# Varying a minibinder against an archaeal PUA-like domain protein

Our target was the rRNA small subunit methyltransferase F RNA-binding PUA-like domain-containing protein from unclassified Candidatus Bathyarchaeota.

Target sequence: MHIVGMGAVALSFRKANRREVIKWWAERFGIPEEVLEPYEFYLKGKGTIWALRRTDRLPIGLRFEALGMVIMRKSKLGWKPTTNAIQVFGRYARKNVVELNEAQMRAFVAGEAIDGPFEGLEEGYVVVCYKGVPLGCGLYRRGRLISQVPKVRRRLELI

Starting minibinder, 64 residues: MIEKISLEELKEIVELLQGEVLEIRVENGNAYVRVRMDGKEFINRLKNVEQKPGDPFIYFRSAP

Every structure and binding effect that follows was computed, and none was measured.

## 1. K to V at position 40

We began in the binder's fourth strand with K to V at position 40, a large predicted gain. The lysine had rested against target N84 and Q87 and hydrogen-bonded to Q87, but its positive charge lay close to that of target R153. Valine gave up the hydrogen bond, kept both neighbors and added V88 on the same helix. Removing the repulsion and fitting a compact nonpolar group there probably outweighed the lost bond. This variant became the incumbent, the design to beat.

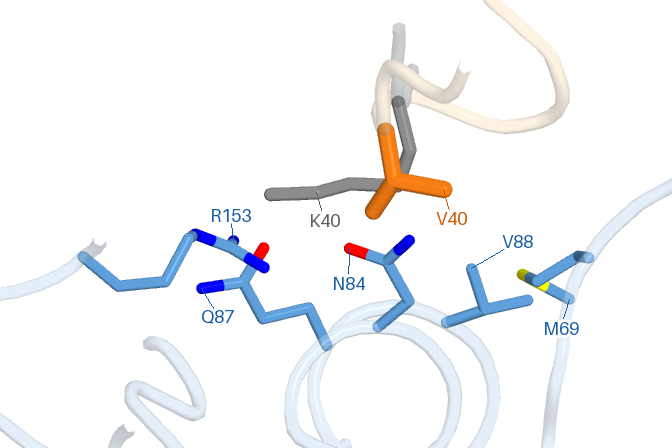
K to V at position 40, with the old side chain in gray, the new one in orange, and target M69, N84, Q87, V88 and R153 in blue. In every panel, a dashed line is a polar contact in that particular model; only those that persist from model to model count as bonds in the text.

## 2. Q to E at position 18

In a binder loop, Q to E at position 18 left predicted binding about the same. Glutamine had touched target L52 and G68, with a backbone hydrogen bond to R53. Glutamate kept that bond, traded L52 for L67 and hydrogen-bonded to the G68 backbone. The binder also shifted, its M37 leaving target R53 and M69 for L52. These and other exchanges seemed to cancel, and the incumbent stayed.

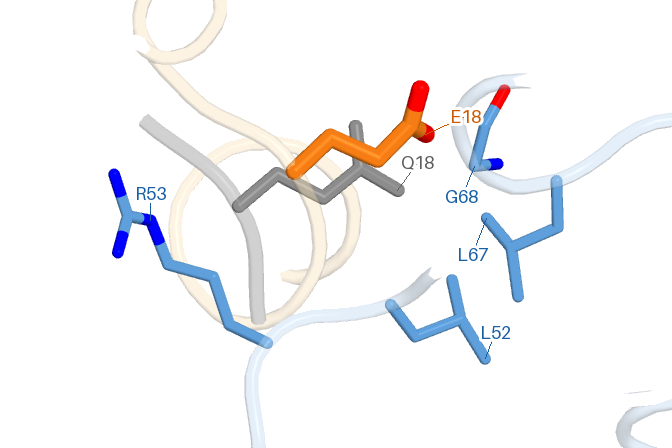
Q to E at position 18, beside target L52, R53, L67 and G68.

## 3. V to Y at position 40

Back in the fourth strand, V to Y at position 40 was strongly disfavored by the calculation. Valine had nestled against target N84, Q87 and V88, whereas the tyrosine variant could not be placed reliably on the target. The large ring may have needed more room than this helix allowed. We kept valine.

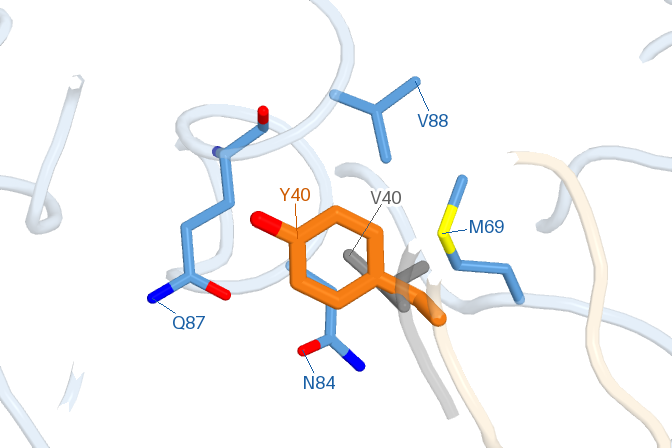
V to Y at position 40, with target M69, N84, Q87 and V88.

## 4. L to V at position 10

This step, L to V at position 10 in the binder's helix, gave a far poorer predicted binder. Leucine had only grazed target L62 and F64, yet with valine no dependable complex emerged. Such light contacts hardly explained the loss. Valine is shorter and less comfortable in helices, so it may have unsettled the binder's own fold. The mutation was dropped.

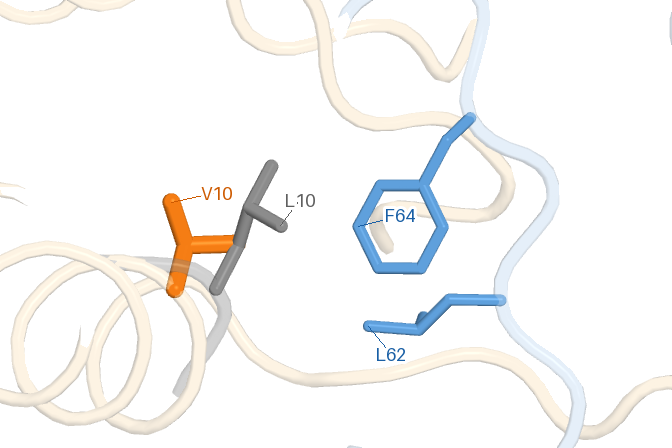
L to V at position 10, near target L62 and F64.

## 5. F to Y at position 60

In the fifth strand, F to Y at position 60 was predicted to boost binding. Phenylalanine had lain against G61 and L62 in a target loop, and tyrosine retained only L62, so the contacts did not account for the gain. Perhaps a ring with a polar hydroxyl better suited a partly exposed spot. Y60 joined V40 in the incumbent.

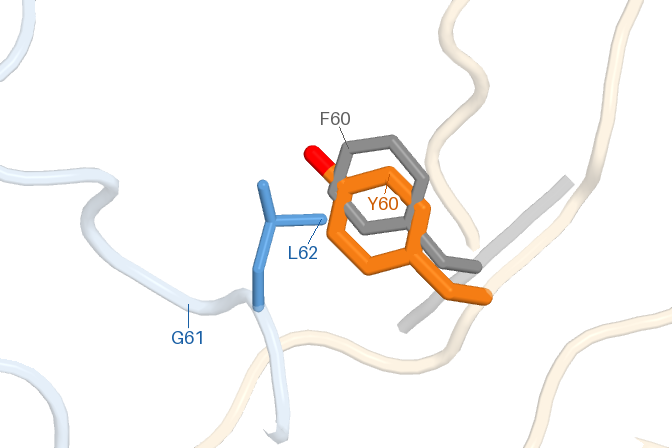
F to Y at position 60, alongside target G61 and L62.

## 6. L to E at position 46

Next came L to E at position 46, and with it a large predicted loss. From the fourth strand, leucine had pressed against target L62, R63 and F64. The glutamate variant had no trustworthy bound arrangement. Although R63 offered an opposite charge, putting a carboxylate beside the oily L62 and F64 probably cost too much. Leucine remained.

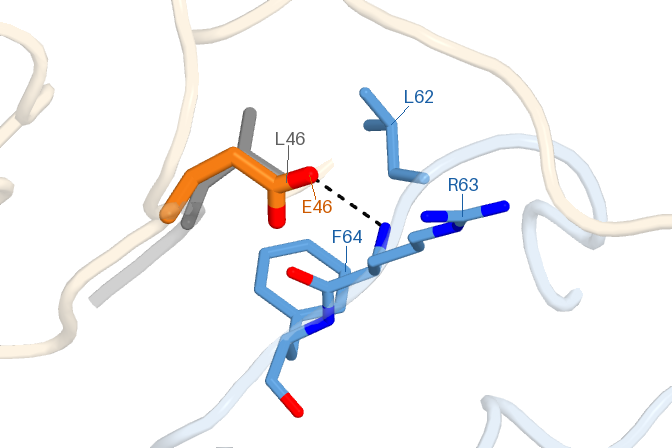
L to E at position 46, with target L62, R63 and F64.

## 7. L to V at position 10

Tried again with Y60 present, L to V at position 10 was predicted to diminish binding sharply. In this incumbent, leucine merely brushed target F64, and valine again left the binder's placement uncertain. The same result in two backgrounds suggested that a residue could matter through its support of the fold, even with little direct contact. The incumbent held.

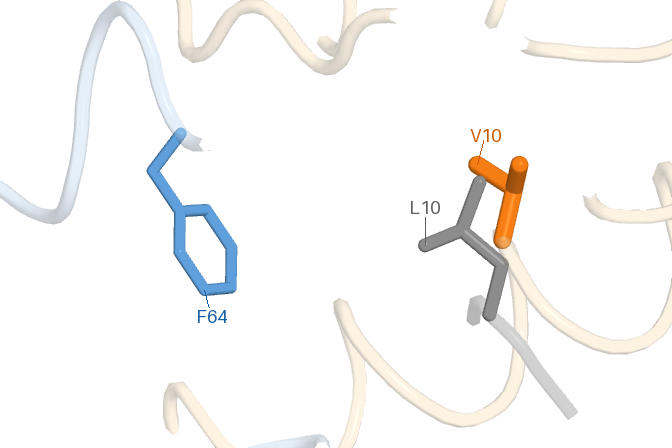
L to V at position 10, next to target F64.

## 8. D to F at position 38

The loop mutation D to F at position 38 was predicted to be very harmful. Aspartate had made a hydrogen bond to target Y39, a salt bridge to R53 and a contact with V88. With phenylalanine, the calculation found no convincing complex. A nonpolar ring could replace neither polar interaction, which likely contributed, as might its bulk. We retained aspartate.

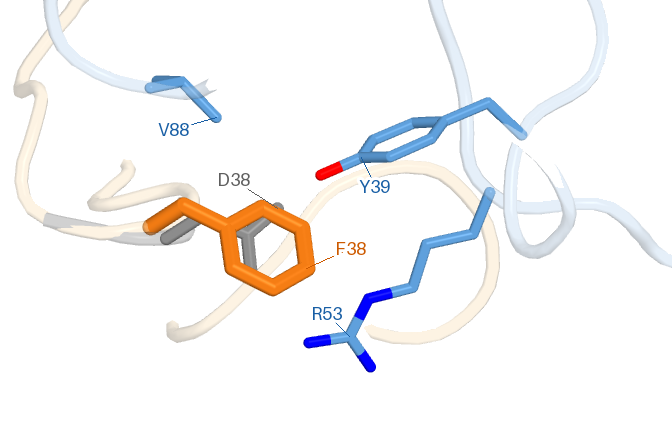
D to F at position 38, among target Y39, R53 and V88.

## 9. L to A at position 17

At the end of the binder's helix, L to A at position 17 made a better predicted binder. Leucine had leaned on target T55, L58 and P59, while its backbone hydrogen-bonded to that of R53. Alanine kept only the backbone bond. Binder Q18 also lost touch with target G68, and binder A63 with target R63.

Fewer contacts offered no obvious reason for a gain, though small, helix-friendly alanine may have let this segment settle with less strain. A17 was carried forward with V40 and Y60.

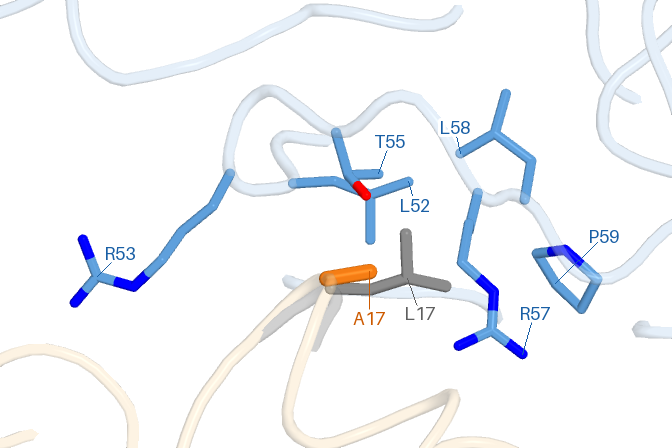
L to A at position 17, with target R53, T55, L58, P59 and their neighbors.

## 10. G to Q at position 19

The calculation disfavored G to Q at position 19, in the loop after the helix. Glycine had made no lasting contact, and glutamine only skimmed target L52 and G68. A few contacts appeared nearby, but binder A17 and Q18 both lost their backbone hydrogen bonds to target R53, and Q18 left target L52. Glycine's flexibility probably allowed the turn that lined up those bonds, and we kept it.

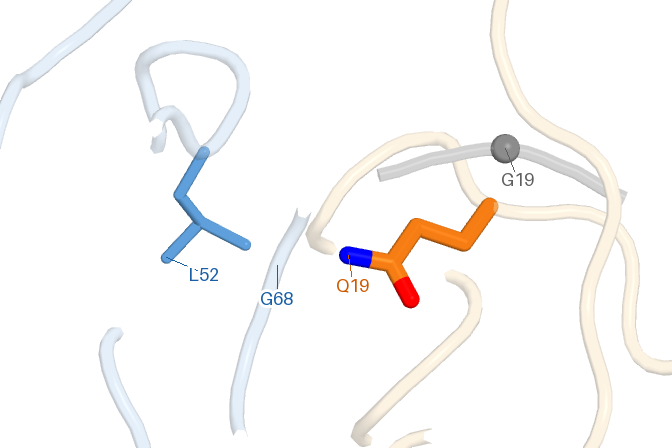
G to Q at position 19, near target L52 and G68.

## 11. E to D at position 3

In the first strand, E to D at position 3 was predicted to be harmless, though no help. Glutamate had reached target H2, while aspartate, equally charged but one carbon shorter, held no steady contact. That touch apparently contributed little, and the incumbent was unchanged.

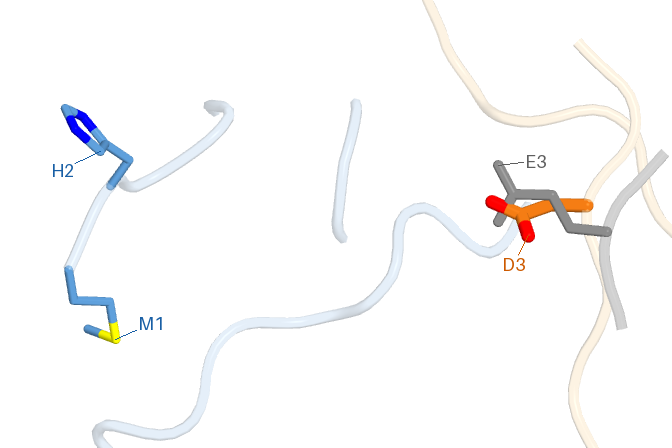
E to D at position 3, beside target M1 and H2.

## 12. Q to L at position 18

We then saw Q to L at position 18 bring a steep predicted loss. Locally, leucine preserved the contact with target L52 and the backbone bond to R53, and added G68. Farther away, binder N44 gained target L67, but binder M37 lost target M69, and binder R45 lost its packing against target E65 and its backbone bond to A66.

Since glutamate had been tolerated earlier, this position may have needed a polar tip, with leucine seating the loop in a way that disturbed the fourth strand. Glutamine stayed.

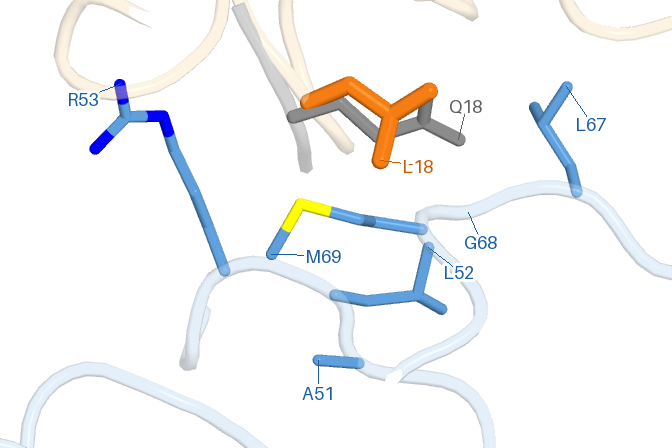
Q to L at position 18, with target A51, L52, R53, L67, G68 and M69.

## 13. N to D at position 44

In the fourth strand, N to D at position 44 was predicted to diminish binding. Both residues touched target F64 and hydrogen-bonded to the G68 backbone. Aspartate even added target L67, and binder R45 gained a salt bridge to target E65, so the contacts left the loss unexplained. One possibility was the cost of stripping water from a charged group beside nonpolar residues. The incumbent kept its neutral amide.

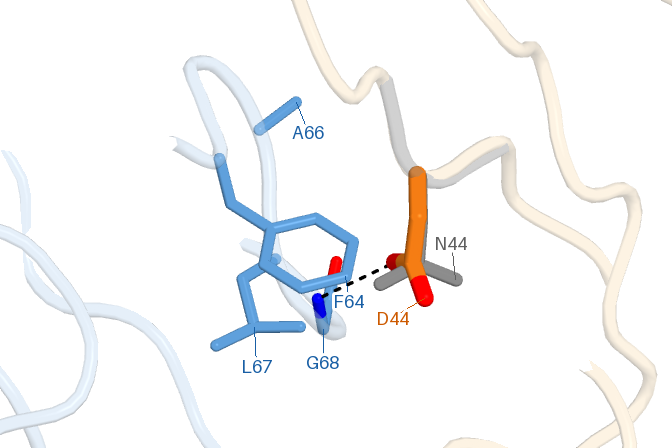
N to D at position 44, alongside target F64, A66, L67 and G68.

## 14. R to K at position 45

One residue along, R to K at position 45 was neutral in the calculation. Like arginine, lysine lay against target E65 and paired its backbone with those of E65 and A66. It added a salt bridge to E65, and binder Y60 picked up target G61, without a clear benefit. The backbone pairing may have mattered more than the choice of positive side chain. Arginine remained.

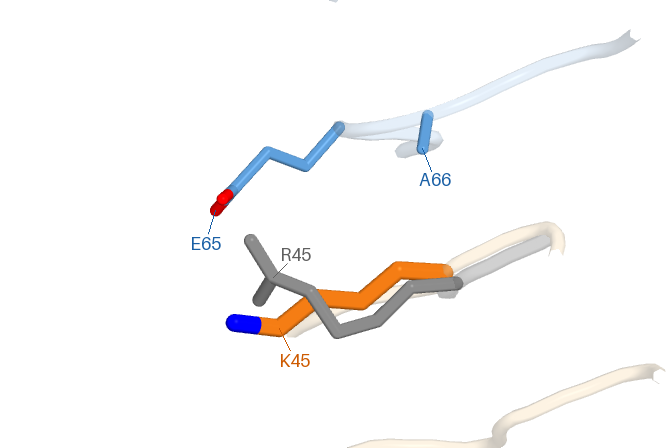
R to K at position 45, next to target E65 and A66.

## 15. A to V at position 63

In the binder's tail, A to V at position 63 brought neither a predicted gain nor a loss. Both residues touched target G61 and formed a backbone hydrogen bond with it, while valine exchanged alanine's contact with target L11 for one with target R63. It looked like an even trade, and the mutation was not adopted.

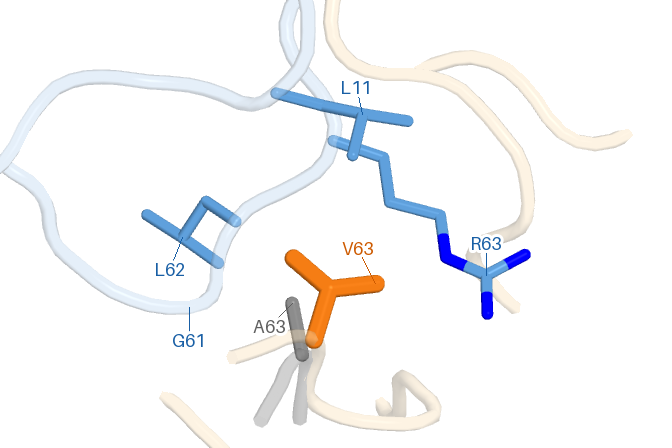
A to V at position 63, with target L11, G61, L62 and R63.

## 16. F to K at position 42

The step from F to K at position 42 produced a much poorer predicted binder. Projecting from the fourth strand, the ring had covered target G68 and M69, and with lysine the binder found no credible position. Glycine and methionine offer a natural resting place for a flat, nonpolar ring, which a flexible charged chain probably could not replace. Phenylalanine was retained.

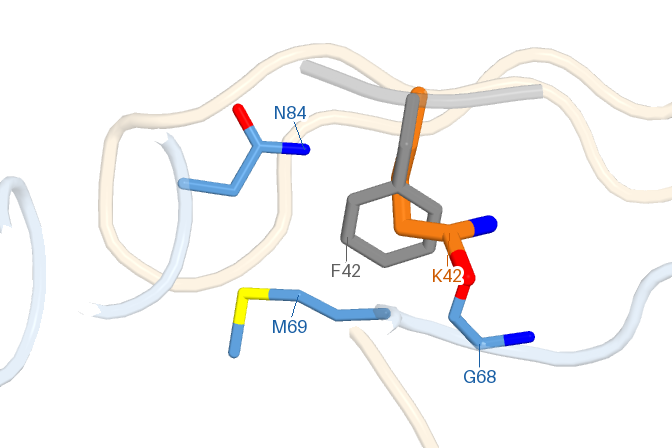
F to K at position 42, near target G68, M69 and N84.

## 17. P to M at position 64

At the binder's C terminus, P to M at position 64 made little difference to predicted binding. Neither residue engaged the target consistently, which likely explained the indifference, although neighboring binder A63 gained a contact with target R63. The incumbent stood.

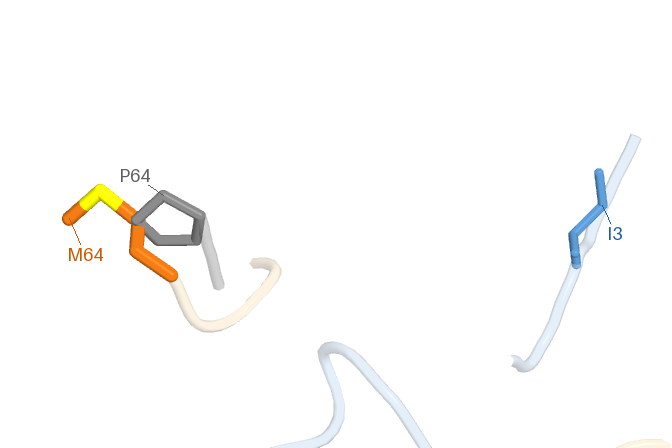
P to M at position 64, shown with target I3.

## The best design and what the predictions favored

The best design came from step 9 and combined K to V at position 40, F to Y at position 60 and L to A at position 17. It was a far better predicted binder than the start, with a confidently modelled interface.

Final sequence: MIEKISLEELKEIVELAQGEVLEIRVENGNAYVRVRMDGVEFINRLKNVEQKPGDPFIYYRSAP

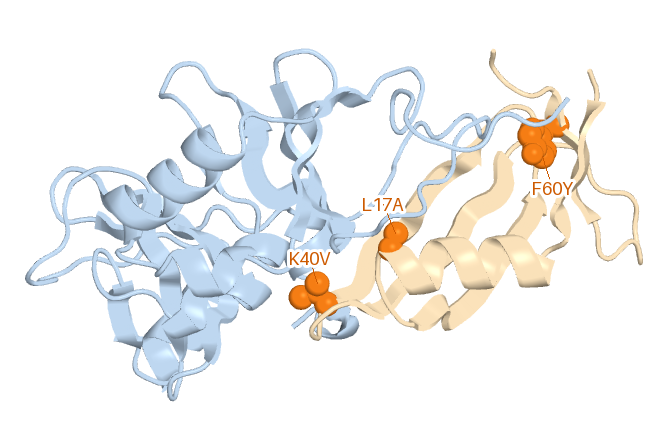
The whole final complex, with the target in pale blue, the binder in pale orange and the side chains that differ from the start as orange spheres.

So what did this target want? In the models, the binder's fourth strand carried much of the interface, with R45 and K47 bonding to the backbone of target R63, E65 and A66. Along that strand, the predictions favored compact, nonpolar V40 against the target helix, aromatic F42 over target G68 and M69, neutral N44 beside target F64, and hydrophobic L46 against target L62 and F64. Either arginine or lysine served at position 45.

Around target R53, the predictions favored a small residue at binder position 17, a polar one at 18, glycine at 19 and aspartate at 38. Elsewhere they preferred tyrosine to phenylalanine at 60 and leucine to valine at 10, while positions 3, 63 and 64 tolerated the mutations tried.

The choices to avoid, by these calculations, were new charges at 42, 44 or 46, lysine or a bulky ring at 40, nonpolar replacements at 18 or 38, and casual changes to residues such as L10 and G19, which mattered despite scarcely meeting the target.